Client: One aspartate stands out on this target. It sits in a helix beside a greasy patch, and in the starting model a histidine of the binder hydrogen-bonds to it. The target is a short-chain dehydrogenase from Mycobacteriales, perhaps only one domain of it, and the binder is a nanobody. Here are both chains.

Target sequence: MDLGLRDARAVVVGGGRGMGLATARCLADDGARVAVVARTAADLDRATDDLARRGSPDALGLVADACDEQRIEQVFAELGERWGGELNILINTAGPDVQGSFAELTDEQ
Starting nanobody: QVQLQESGGGLVQPGGSLRLSCAASGSTSSIYIMGWYRQPPGKQREWVATIRKNGSINYADSVKGRFAISRDNAKNTVYLQMNDLKPEDTAVYYCNAWTHYEVSWGQGTQVTVSS

In silico complex, binder last:
């Protein structure tokens, strides 16, 4: 039985290392599509290779500063187009004063 | 910067085949994903197929078994072999490329499947 994450479309801000990467790995182990956002491309290159090996059917990484609202909107737009809908899960590990952390799950349509 | 140019579109009868090409130029060593999308008339652009730098390939359910994506590294070119074409495959087909800094799109090539 699927644990409910196989079709999930998740973005992990701060997902290139630390707690964010650990969270992204868990999502990948469950079969979610996972995009990680981080400030350095090298972290993203290693992270996306790792997530794909763990079983994510679509592991992506884009460089962005979580405080750059326009860049973050662009990232979400690109992912929405690629995945054909709204994100199921948004996790922010970039810091307490940047964006509140929450997970939002919606029914797949 | 990465520039992409699609070619190979055209008019074909149902059941026919076409092969699309997407030539990449510029900073091609930074590309880690290339893919194909399509925009049917009056609809939003939708994902079709992906090929990763490590060779991994994924397809949308609607095209599995009929379409095949491949890459010629010497030419920096990605192909989409489309077989058993149906009227619902009619769309403008776009190539894109992902680096960690940006997503680049081609201009698109029209595929029309009609009697």
């Amino acid at each position: 039985m699927d644990l409910g994450l196989r079709d999930a479309r998740a973005v992990v801000v701060g997902g290139g290392r630390g707690m964010g990467l650990a969270t992204a790995r868990c999502l990948a182990d469950d079969g979610a599509r996972v995009a990680v956002v981080a400030r350095t491309a090298a972290d993203l290159d290693r992270a996306t290779d790792d997530l794909a090996r763990r079983g994510s059917p679509d592991a992506l990484g884009l460089v962005a500063d979580a405080c750059d609202e326009q860049r973050i909107e662009q990232v979400f737009a690109e992912l929405g187009e690629r995945w054909g809908g709204e994100l199921n899960i948004l996790i922010n590990t970039a810091g307490p004063d940047v964006q509140g952390s929450f997970a939002e799950l919606t029914d797949e349509q | 910067q990465v520039q992409l140019q699609e070619s190979g579109g055209g008019l074909v009868q149902p059941g026919g085949s076409l092969r699309l090409s997407c030539a990449a130029s510029g900073s091609t060593s930074s590309i880690y994903i290339m893919g194909w999308y399509r925009q049917p008339p009056g609809k939003q652009r939708e994902w079709v197929a992906t090929i990763r730098k490590n060779g991994s390939i994924n397809y949308a359910d609607s095209v599995k078994g009929r379409f095949a994506i491949s890459r010629d590294n010497a030419k920096n070119t990605v192909y989409l072999q489309m077989n058993d074409l149906k009227p619902e495959d009619t769309a403008v087909y776009y190539c894109n490329a992902w680096t960690h800094y940006e997503v680049s799109w081609g201009q698109g090539t029209q595929v029309t499947v009609s009697s």

Consultant: That aspartate is the target's Asp45, and the histidine is His100 in the binder's third loop, CDR3. Numbers simply count along each chain, not by an antibody scheme. Everything said here about structure and binding comes from computer predictions; none of it has been measured. The starting design is the first baseline, and a variant replaces it only if it is predicted to bind better.

Client: Begin with Thr50Arg in CDR2. Thr50 hydrogen-bonds to the target's Arg82. Does a longer, charged side chain help?

Consultant: No, it is a far poorer predicted binder, and the baseline stays. The model gives no dependable placement, so new contacts can't be read. The likely problem is a positive charge brought towards Arg82, which is also positive.

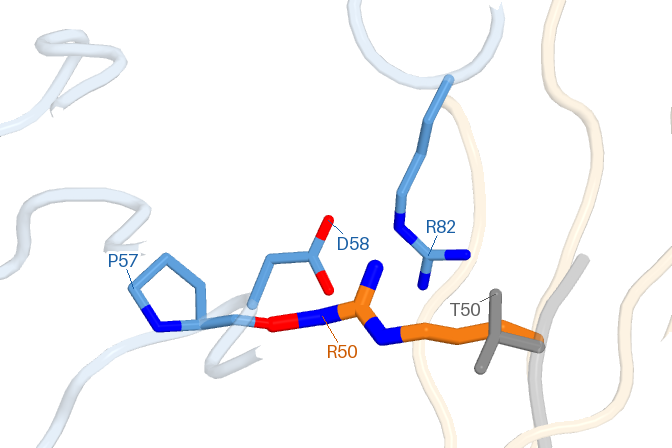
Thr50Arg near the target's Pro57, Asp58 and Arg82, with the old side chain in gray, the new one in orange and the target's residues in blue. The close-ups each come from a single predicted structure, whose polar contacts are dashed; a bond that most other predictions lack is treated as absent in the text.

Client: Next is Ile33Leu in CDR1. Ile33 only grazes the target's Ala59, Leu60 and Arg82. Does the swap matter?

Consultant: Hardly. The modelled interface is about as good as before, so the baseline is kept. Leu33 grazes the same three residues, as expected from two greasy side chains of equal size. Nearby, Tyr32 and Arg52 gain contacts with Thr48, while His100 loses its packing on Gly61.

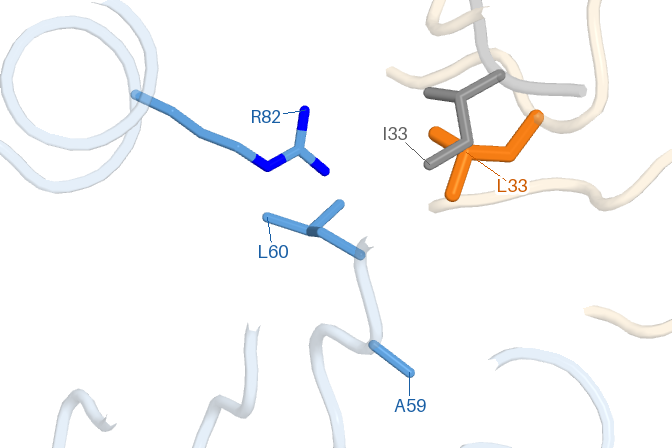
Ile33Leu beside the target's Ala59, Leu60 and Arg82.

Client: This step makes three substitutions: Tyr32Trp in CDR1, Arg52Lys in CDR2 and His100Lys in CDR3. The side chains of Tyr32 and Arg52 hydrogen-bond to the backbone of Gly61 and Ala59. His100 packs on Ala41, Leu44, Asp45 and Gly61, hydrogen-bonds to Asp45 and Gly61, and pairs backbone to backbone with Val63. What happens?

Consultant: The modelled interface deteriorates badly, and the baseline is unchanged. No trustworthy pose emerges. Three well-connected residues change at once, so the loss can't be assigned to any one of them.

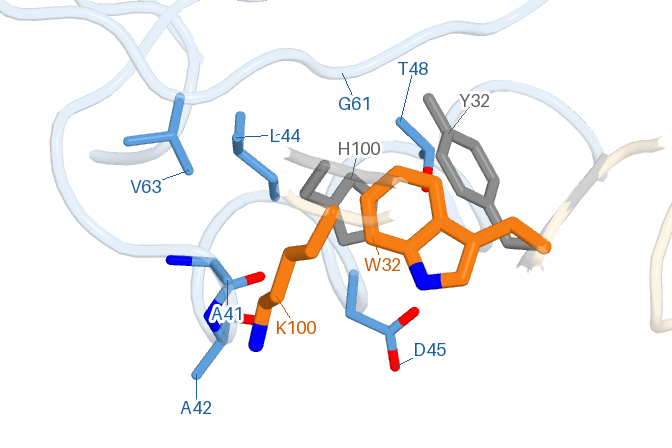
Tyr32Trp and His100Lys laid onto the earlier design's pose, near the target's Leu44, Asp45, Gly61 and Val63.

Client: Now Ser56Arg in CDR2 with Tyr101Glu in CDR3. Ser56 has no lasting contact. Tyr101 packs on Ala41 and Val63, and its backbone hydrogen-bonds to Arg71. Is a charge tolerated there?

Consultant: The pair is predicted to bind far worse, so the baseline holds. Again the pose is unreliable. A charged glutamate probably suits the greasy Ala41 and Val63 poorly, though Ser56Arg may share the blame.

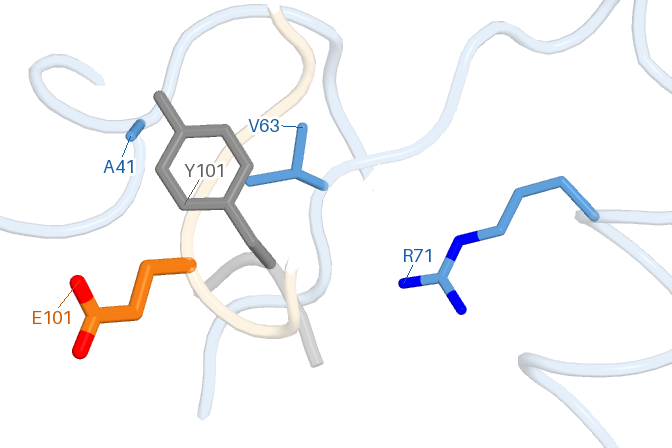
Tyr101Glu near the target's Ala41, Val63 and Arg71.

Client: Next come Lys53Arg and Ile57Thr in CDR2, with His100Tyr in CDR3. Lys53 and Ile57 touch nothing steadily, while His100 has the contacts already described. Can position 100 change after all?

Consultant: This combination is a better predicted binder and becomes the baseline. Arg53 forms a salt bridge with Asp45. Tyr100 keeps the packing and the pairing with Val63, and hydrogen-bonds to Asp45 and Thr48. Thr57 still touches nothing. Opposite charges at Asp45 are a plausible gain, but the three effects aren't separated.

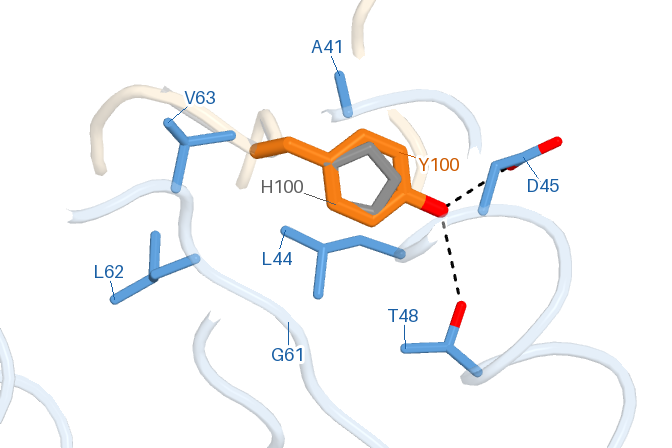
His100Tyr among the target's Ala41, Leu44, Asp45, Thr48 and Val63.

Client: From that baseline, take Tyr32Lys, Asn58Ser and Tyr100Asn. Tyr32 packs on Gly61 and hydrogen-bonds to its backbone, Asn58 hydrogen-bonds to the backbone of Pro57, and Tyr100 has the contacts just listed. Does a lysine near Asp45 pay off?

Consultant: Not in this company: the step is predicted to bind far worse and is dropped. Lys32 does form a salt bridge with Asp45, but Arg53 loses its own. Ser58 keeps its bond. Asn100 keeps the Asp45 bond and the backbone pairing, yet packs only on Ala41, perhaps because it is smaller than tyrosine.

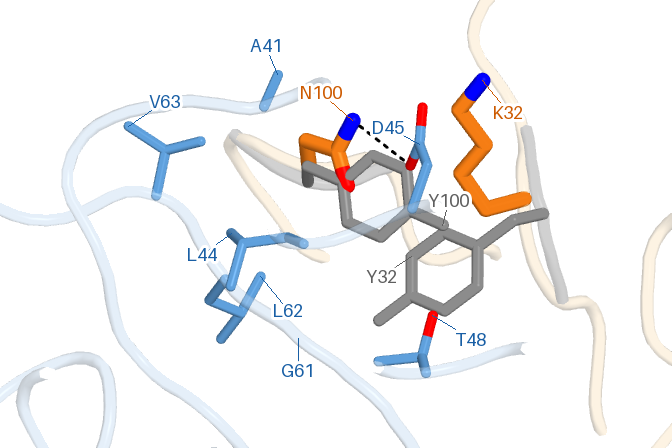
Tyr32Lys and Tyr100Asn near the target's Ala41, Leu44, Asp45 and Gly61.

Client: What about Tyr32Arg with Thr99Ser in CDR3? Tyr32 still holds Gly61, and Thr99 just brushes Gly61 and Leu62.

Consultant: The modelled interface improves, and this pair is the new baseline. Arg32 packs on Leu44, forms a salt bridge with Asp45 and hydrogen-bonds to Thr48. Ser99 brushes the same residues as before. Elsewhere, Arg52 gains a salt bridge with Asp58 and Ile33 packs on Leu60, while Tyr100 gives up Leu44 and Thr48. The added charge pairing is the likeliest help.

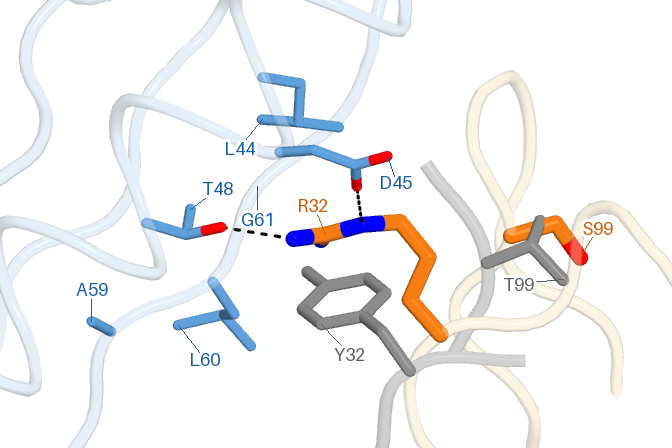
Tyr32Arg and Thr99Ser near the target's Leu44, Asp45, Thr48 and Gly61.

Client: Now three CDR3 substitutions: Tyr100Phe, Tyr101Phe and Val103Ile. Tyr100 packs on Ala41, Asp45 and Val63, hydrogen-bonds to Asp45 and pairs with the Val63 backbone. Tyr101 packs on Val63 and bonds to Arg71 through its backbone. Val103 packs on Leu62 and Glu78. Are the hydroxyls needed?

Consultant: Together these make a far poorer predicted binder, and the baseline remains. There is no reliable pose to inspect. Phenylalanine can't supply the side-chain hydrogen bond to Asp45, which may contribute, but the step doesn't isolate it.

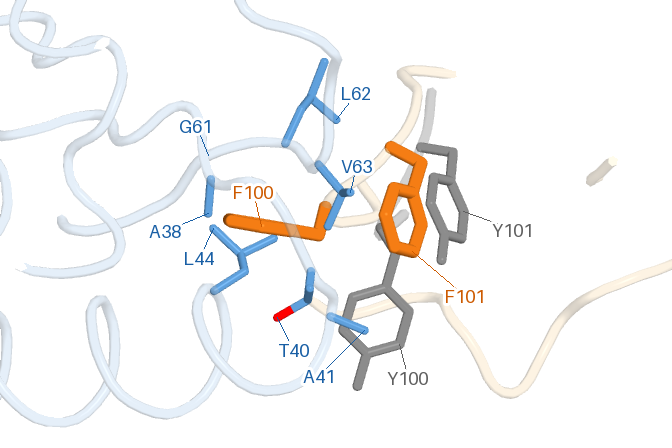
Tyr100Phe and Tyr101Phe laid onto the earlier design's pose, near the target's Ala41, Leu44 and Val63.

Client: Next, Ile33Val and Arg53Met. Ile33 packs on Leu60, and Arg53 has its salt bridge with Asp45. Can an uncharged side chain stand in?

Consultant: The pair is predicted to bind far worse and isn't adopted. The pose is too uncertain to show new contacts. Methionine has no charge to offer Asp45, a likely cost, though Ile33Val changes alongside it.

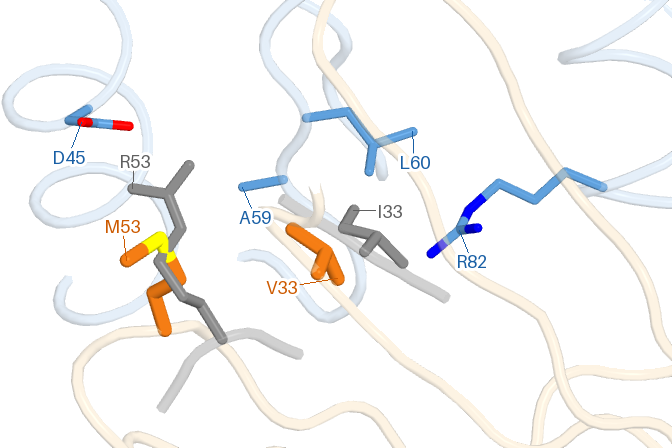
Ile33Val and Arg53Met near the target's Asp45, Ala59, Leu60 and Arg82.

Client: Consider Thr50Glu, Trp98Tyr and Val103Arg. Thr50 hydrogen-bonds to Arg82. Trp98, in CDR3, packs on Leu60, Gly61, Leu62, Glu78 and Leu79. Val103 packs on Leu62 and Glu78. Do new charges outweigh a smaller ring?

Consultant: They don't; the modelled interface deteriorates sharply, and the baseline stands. Glu50 gains a salt bridge with Arg82 but lies close to Asp58, a like charge. Arg103 pairs with Glu81. Tyr98, however, packs only on Leu60, so lost aromatic bulk is a fair suspect, not a proven one.

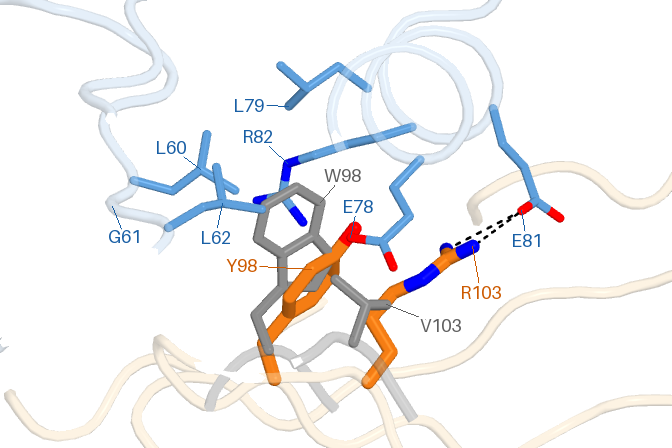
Trp98Tyr and Val103Arg near the target's Leu60, Leu62, Glu78, Leu79 and Glu81.

Client: Thr50Asp, alone, gives position 50 a shorter acid. Thr50 still hydrogen-bonds to Arg82. Better or worse?

Consultant: Better: it is predicted to bind more strongly and becomes the baseline. Asp50 forms a salt bridge with Arg82. With nothing else altered, the substitution itself earns the credit, and opposite charge is the natural explanation.

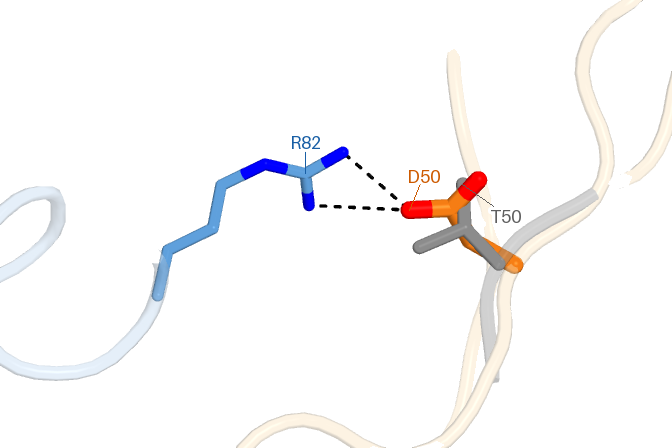
Thr50Asp facing the target's Arg82.

Client: Now Arg52Lys, Trp98Tyr and Tyr101Phe. Arg52 has its salt bridge with Asp58 and a hydrogen bond to the backbone of Ala59, though it sits near the like-charged Arg82. Trp98 and Tyr101 are as described. Are these gentle swaps safe?

Consultant: Apparently not: the trio is a far poorer predicted binder, and the baseline is retained. Lys52 keeps the salt bridge but loses Ala59. Tyr98 gains a hydrogen bond to the backbone of Glu78 yet packs only on Leu60. Phe101 keeps its contacts. The smaller ring at 98 may matter most, but that remains untested alone.

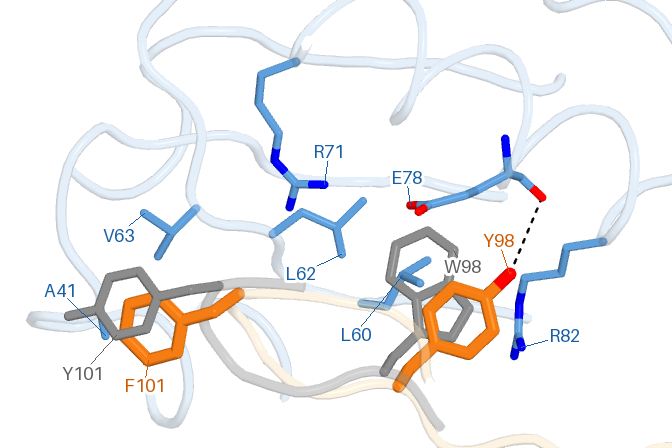
Trp98Tyr and Tyr101Phe near the target's Leu60, Leu62, Val63, Arg71 and Glu78.

Client: Tyr100Ile comes by itself. Tyr100 packs on Ala41, Asp45 and Val63, bonds to Asp45 and pairs with the Val63 backbone. Would a purely greasy residue do?

Consultant: It is predicted to bind worse, so the baseline stays. Ile100 packs on Ala41 and Leu44 and keeps the backbone pairing, but its side chain can't hydrogen-bond to Asp45, which probably explains the loss.

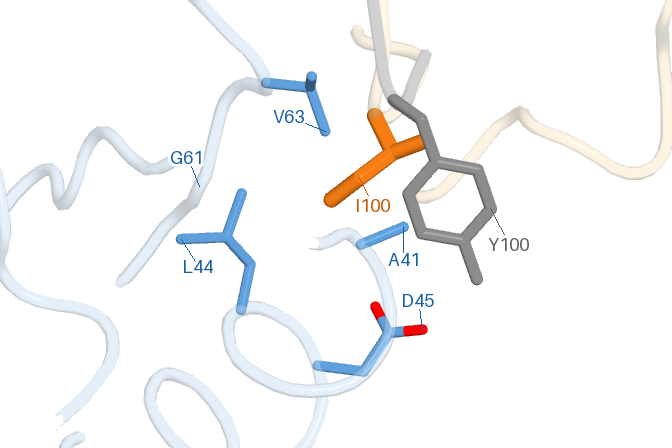
Tyr100Ile near the target's Ala41, Leu44, Asp45 and Val63.

Client: Next, Arg32Met with Tyr101Val. Arg32 holds Leu44, Asp45 and Thr48; Tyr101 holds Val63 and, by its backbone, Arg71. Which contacts survive?

Consultant: The modelled interface is much worse, and the pair is set aside. Val101 keeps both contacts, whereas Met32 merely skims Asp45. The missing charge at 32 is therefore the likelier cause, without being isolated.

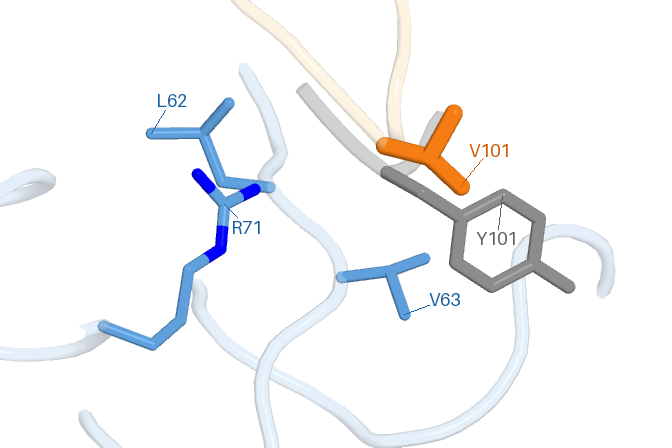
Tyr101Val near the target's Leu62, Val63 and Arg71.

Client: Then Arg53His, Tyr101Asp and Val103Met. Arg53 pairs with Asp45, Tyr101 is unchanged from before, and Val103 packs on Leu62 and Glu78. What does the model say?

Consultant: It predicts far worse binding, and the baseline is untouched. His53 has no steady contact, Asp101 only skims Val63 and Arg71, and Met103 keeps Glu78 but not Leu62. An acid beside greasy Val63 is a poor match, one plausible cost among three.

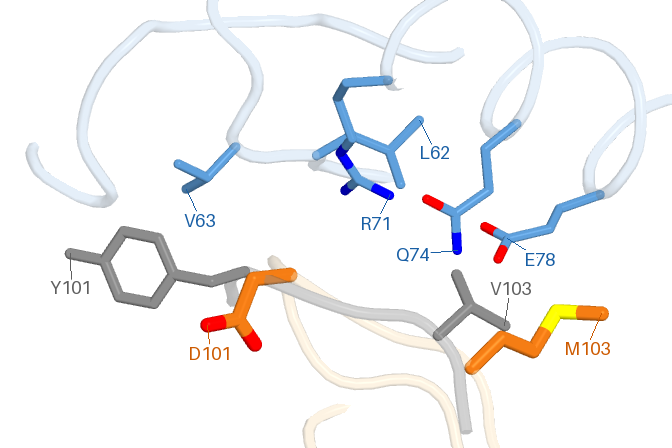
Tyr101Asp and Val103Met near the target's Leu62, Val63, Arg71 and Glu78.

Client: Arg52Leu is a single substitution. Arg52 bridges to Asp58 and bonds to the backbone of Ala59, with Arg82 close by. Does removing its charge bring relief?

Consultant: No. This is a far poorer predicted binder, and the baseline continues. Leu52 makes no steady contact; it can offer neither the salt bridge nor the hydrogen bond, and that loss seems to outweigh any relief near Arg82.

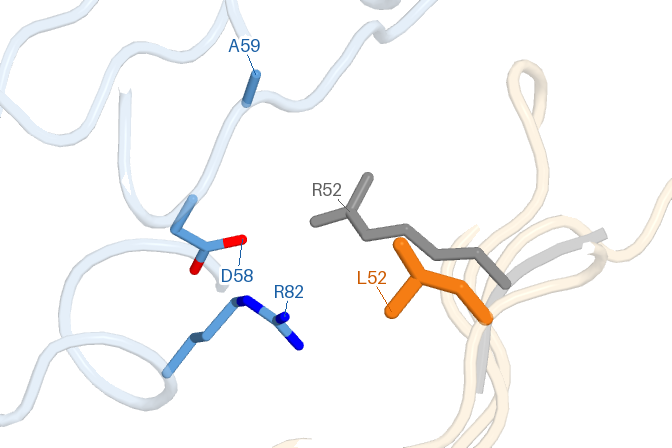
Arg52Leu near the target's Asp58, Ala59 and Arg82.

Client: Now Arg32Gln, Tyr101His and Val103Thr, replacing residues whose contacts are already familiar: Leu44, Asp45 and Thr48 for Arg32, Val63 and Arg71 for Tyr101, Leu62 and Glu78 for Val103. Is polarity enough at 32?

Consultant: The trio is predicted to bind far worse and isn't carried forward. Gln32 turns to the backbone of Gly61, and Arg53 loses its salt bridge too. His101 keeps its contacts; Thr103 hydrogen-bonds to Glu78 but leaves Leu62. Weaker charge pairing at Asp45 is the likely cost, though three changes are mixed.

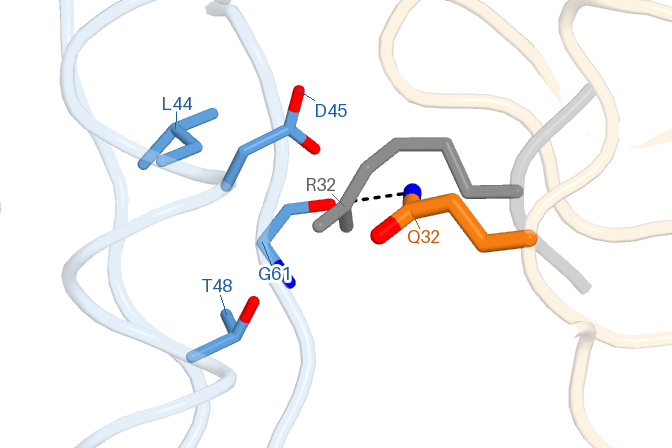
Arg32Gln near the target's Leu44, Asp45, Thr48 and Gly61.

Client: And Tyr100Glu, alone, where Tyr100 packs on Ala41, Asp45 and Val63 and bonds to Asp45?

Consultant: It is a poorer predicted binder, so the baseline is kept. Glu100 retains Ala41 and the backbone pairing with Val63 but loses Asp45. Two negative charges probably repel each other here.

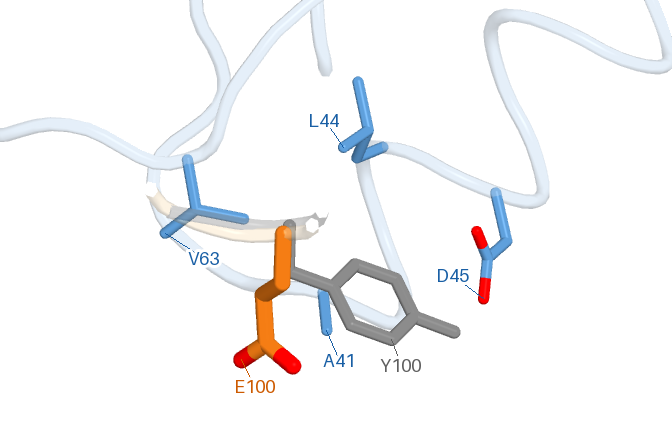
Tyr100Glu near the target's Ala41, Leu44, Asp45 and Val63.

Client: Which design stands at the end?

Consultant: The one carrying Tyr32Arg, Thr50Asp, Lys53Arg, Ile57Thr, Thr99Ser and His100Tyr. It is predicted to bind far better than the starting design.

Final nanobody: QVQLQESGGGLVQPGGSLRLSCAASGSTSSIRIMGWYRQPPGKQREWVADIRRNGSTNYADSVKGRFAISRDNAKNTVYLQMNDLKPEDTAVYYCNAWSYYEVSWGQGTQVTVSS

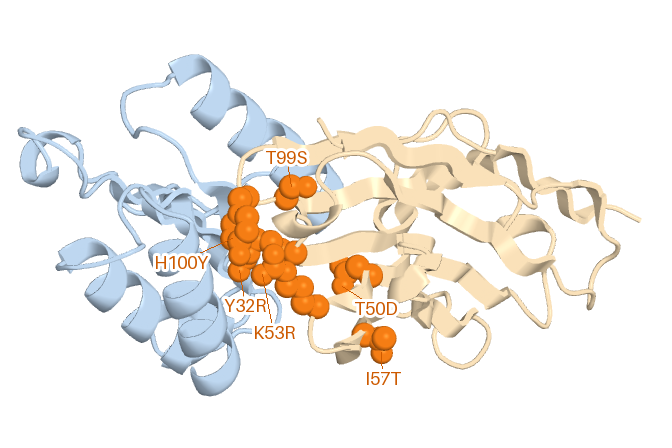
The whole final complex, with the target in pale blue, the binder in pale orange and the side chains that differ from the start as orange spheres.

Client: So what does this target want from a binder?

Consultant: Above all, the predictions favor matching its charges. Position 50 wants a short acid facing Arg82; arginine there fares far worse. Position 52 wants arginine, for Asp58 and the backbone of Ala59; leucine alone is very costly. Positions 32 and 53 appear to want arginine near Asp45, since every step that removes one fares far worse, but always with other changes alongside.

Position 100 favors tyrosine, which packs and also hydrogen-bonds to Asp45. Isoleucine and glutamate, each tested alone, are worse even with the backbone pairing to Val63 intact.

The greasy patch calls for bulk. Tryptophan at 98 covers Leu60, Leu62 and Leu79, and both steps that shrink it to tyrosine fail, again in mixed company. Keeping Tyr101 and Val103 is the cautious choice, as no step replacing either one succeeds, though neither is tested alone. Position 33 accepted leucine in the starting design.

What to avoid is a positive charge facing Arg82, a negative one beside Asp45, and an acid against Val63, the last being the least certain. A new salt bridge also doesn't guarantee a gain: Lys32, Glu50 and Arg103 each form one in steps that fare far worse overall.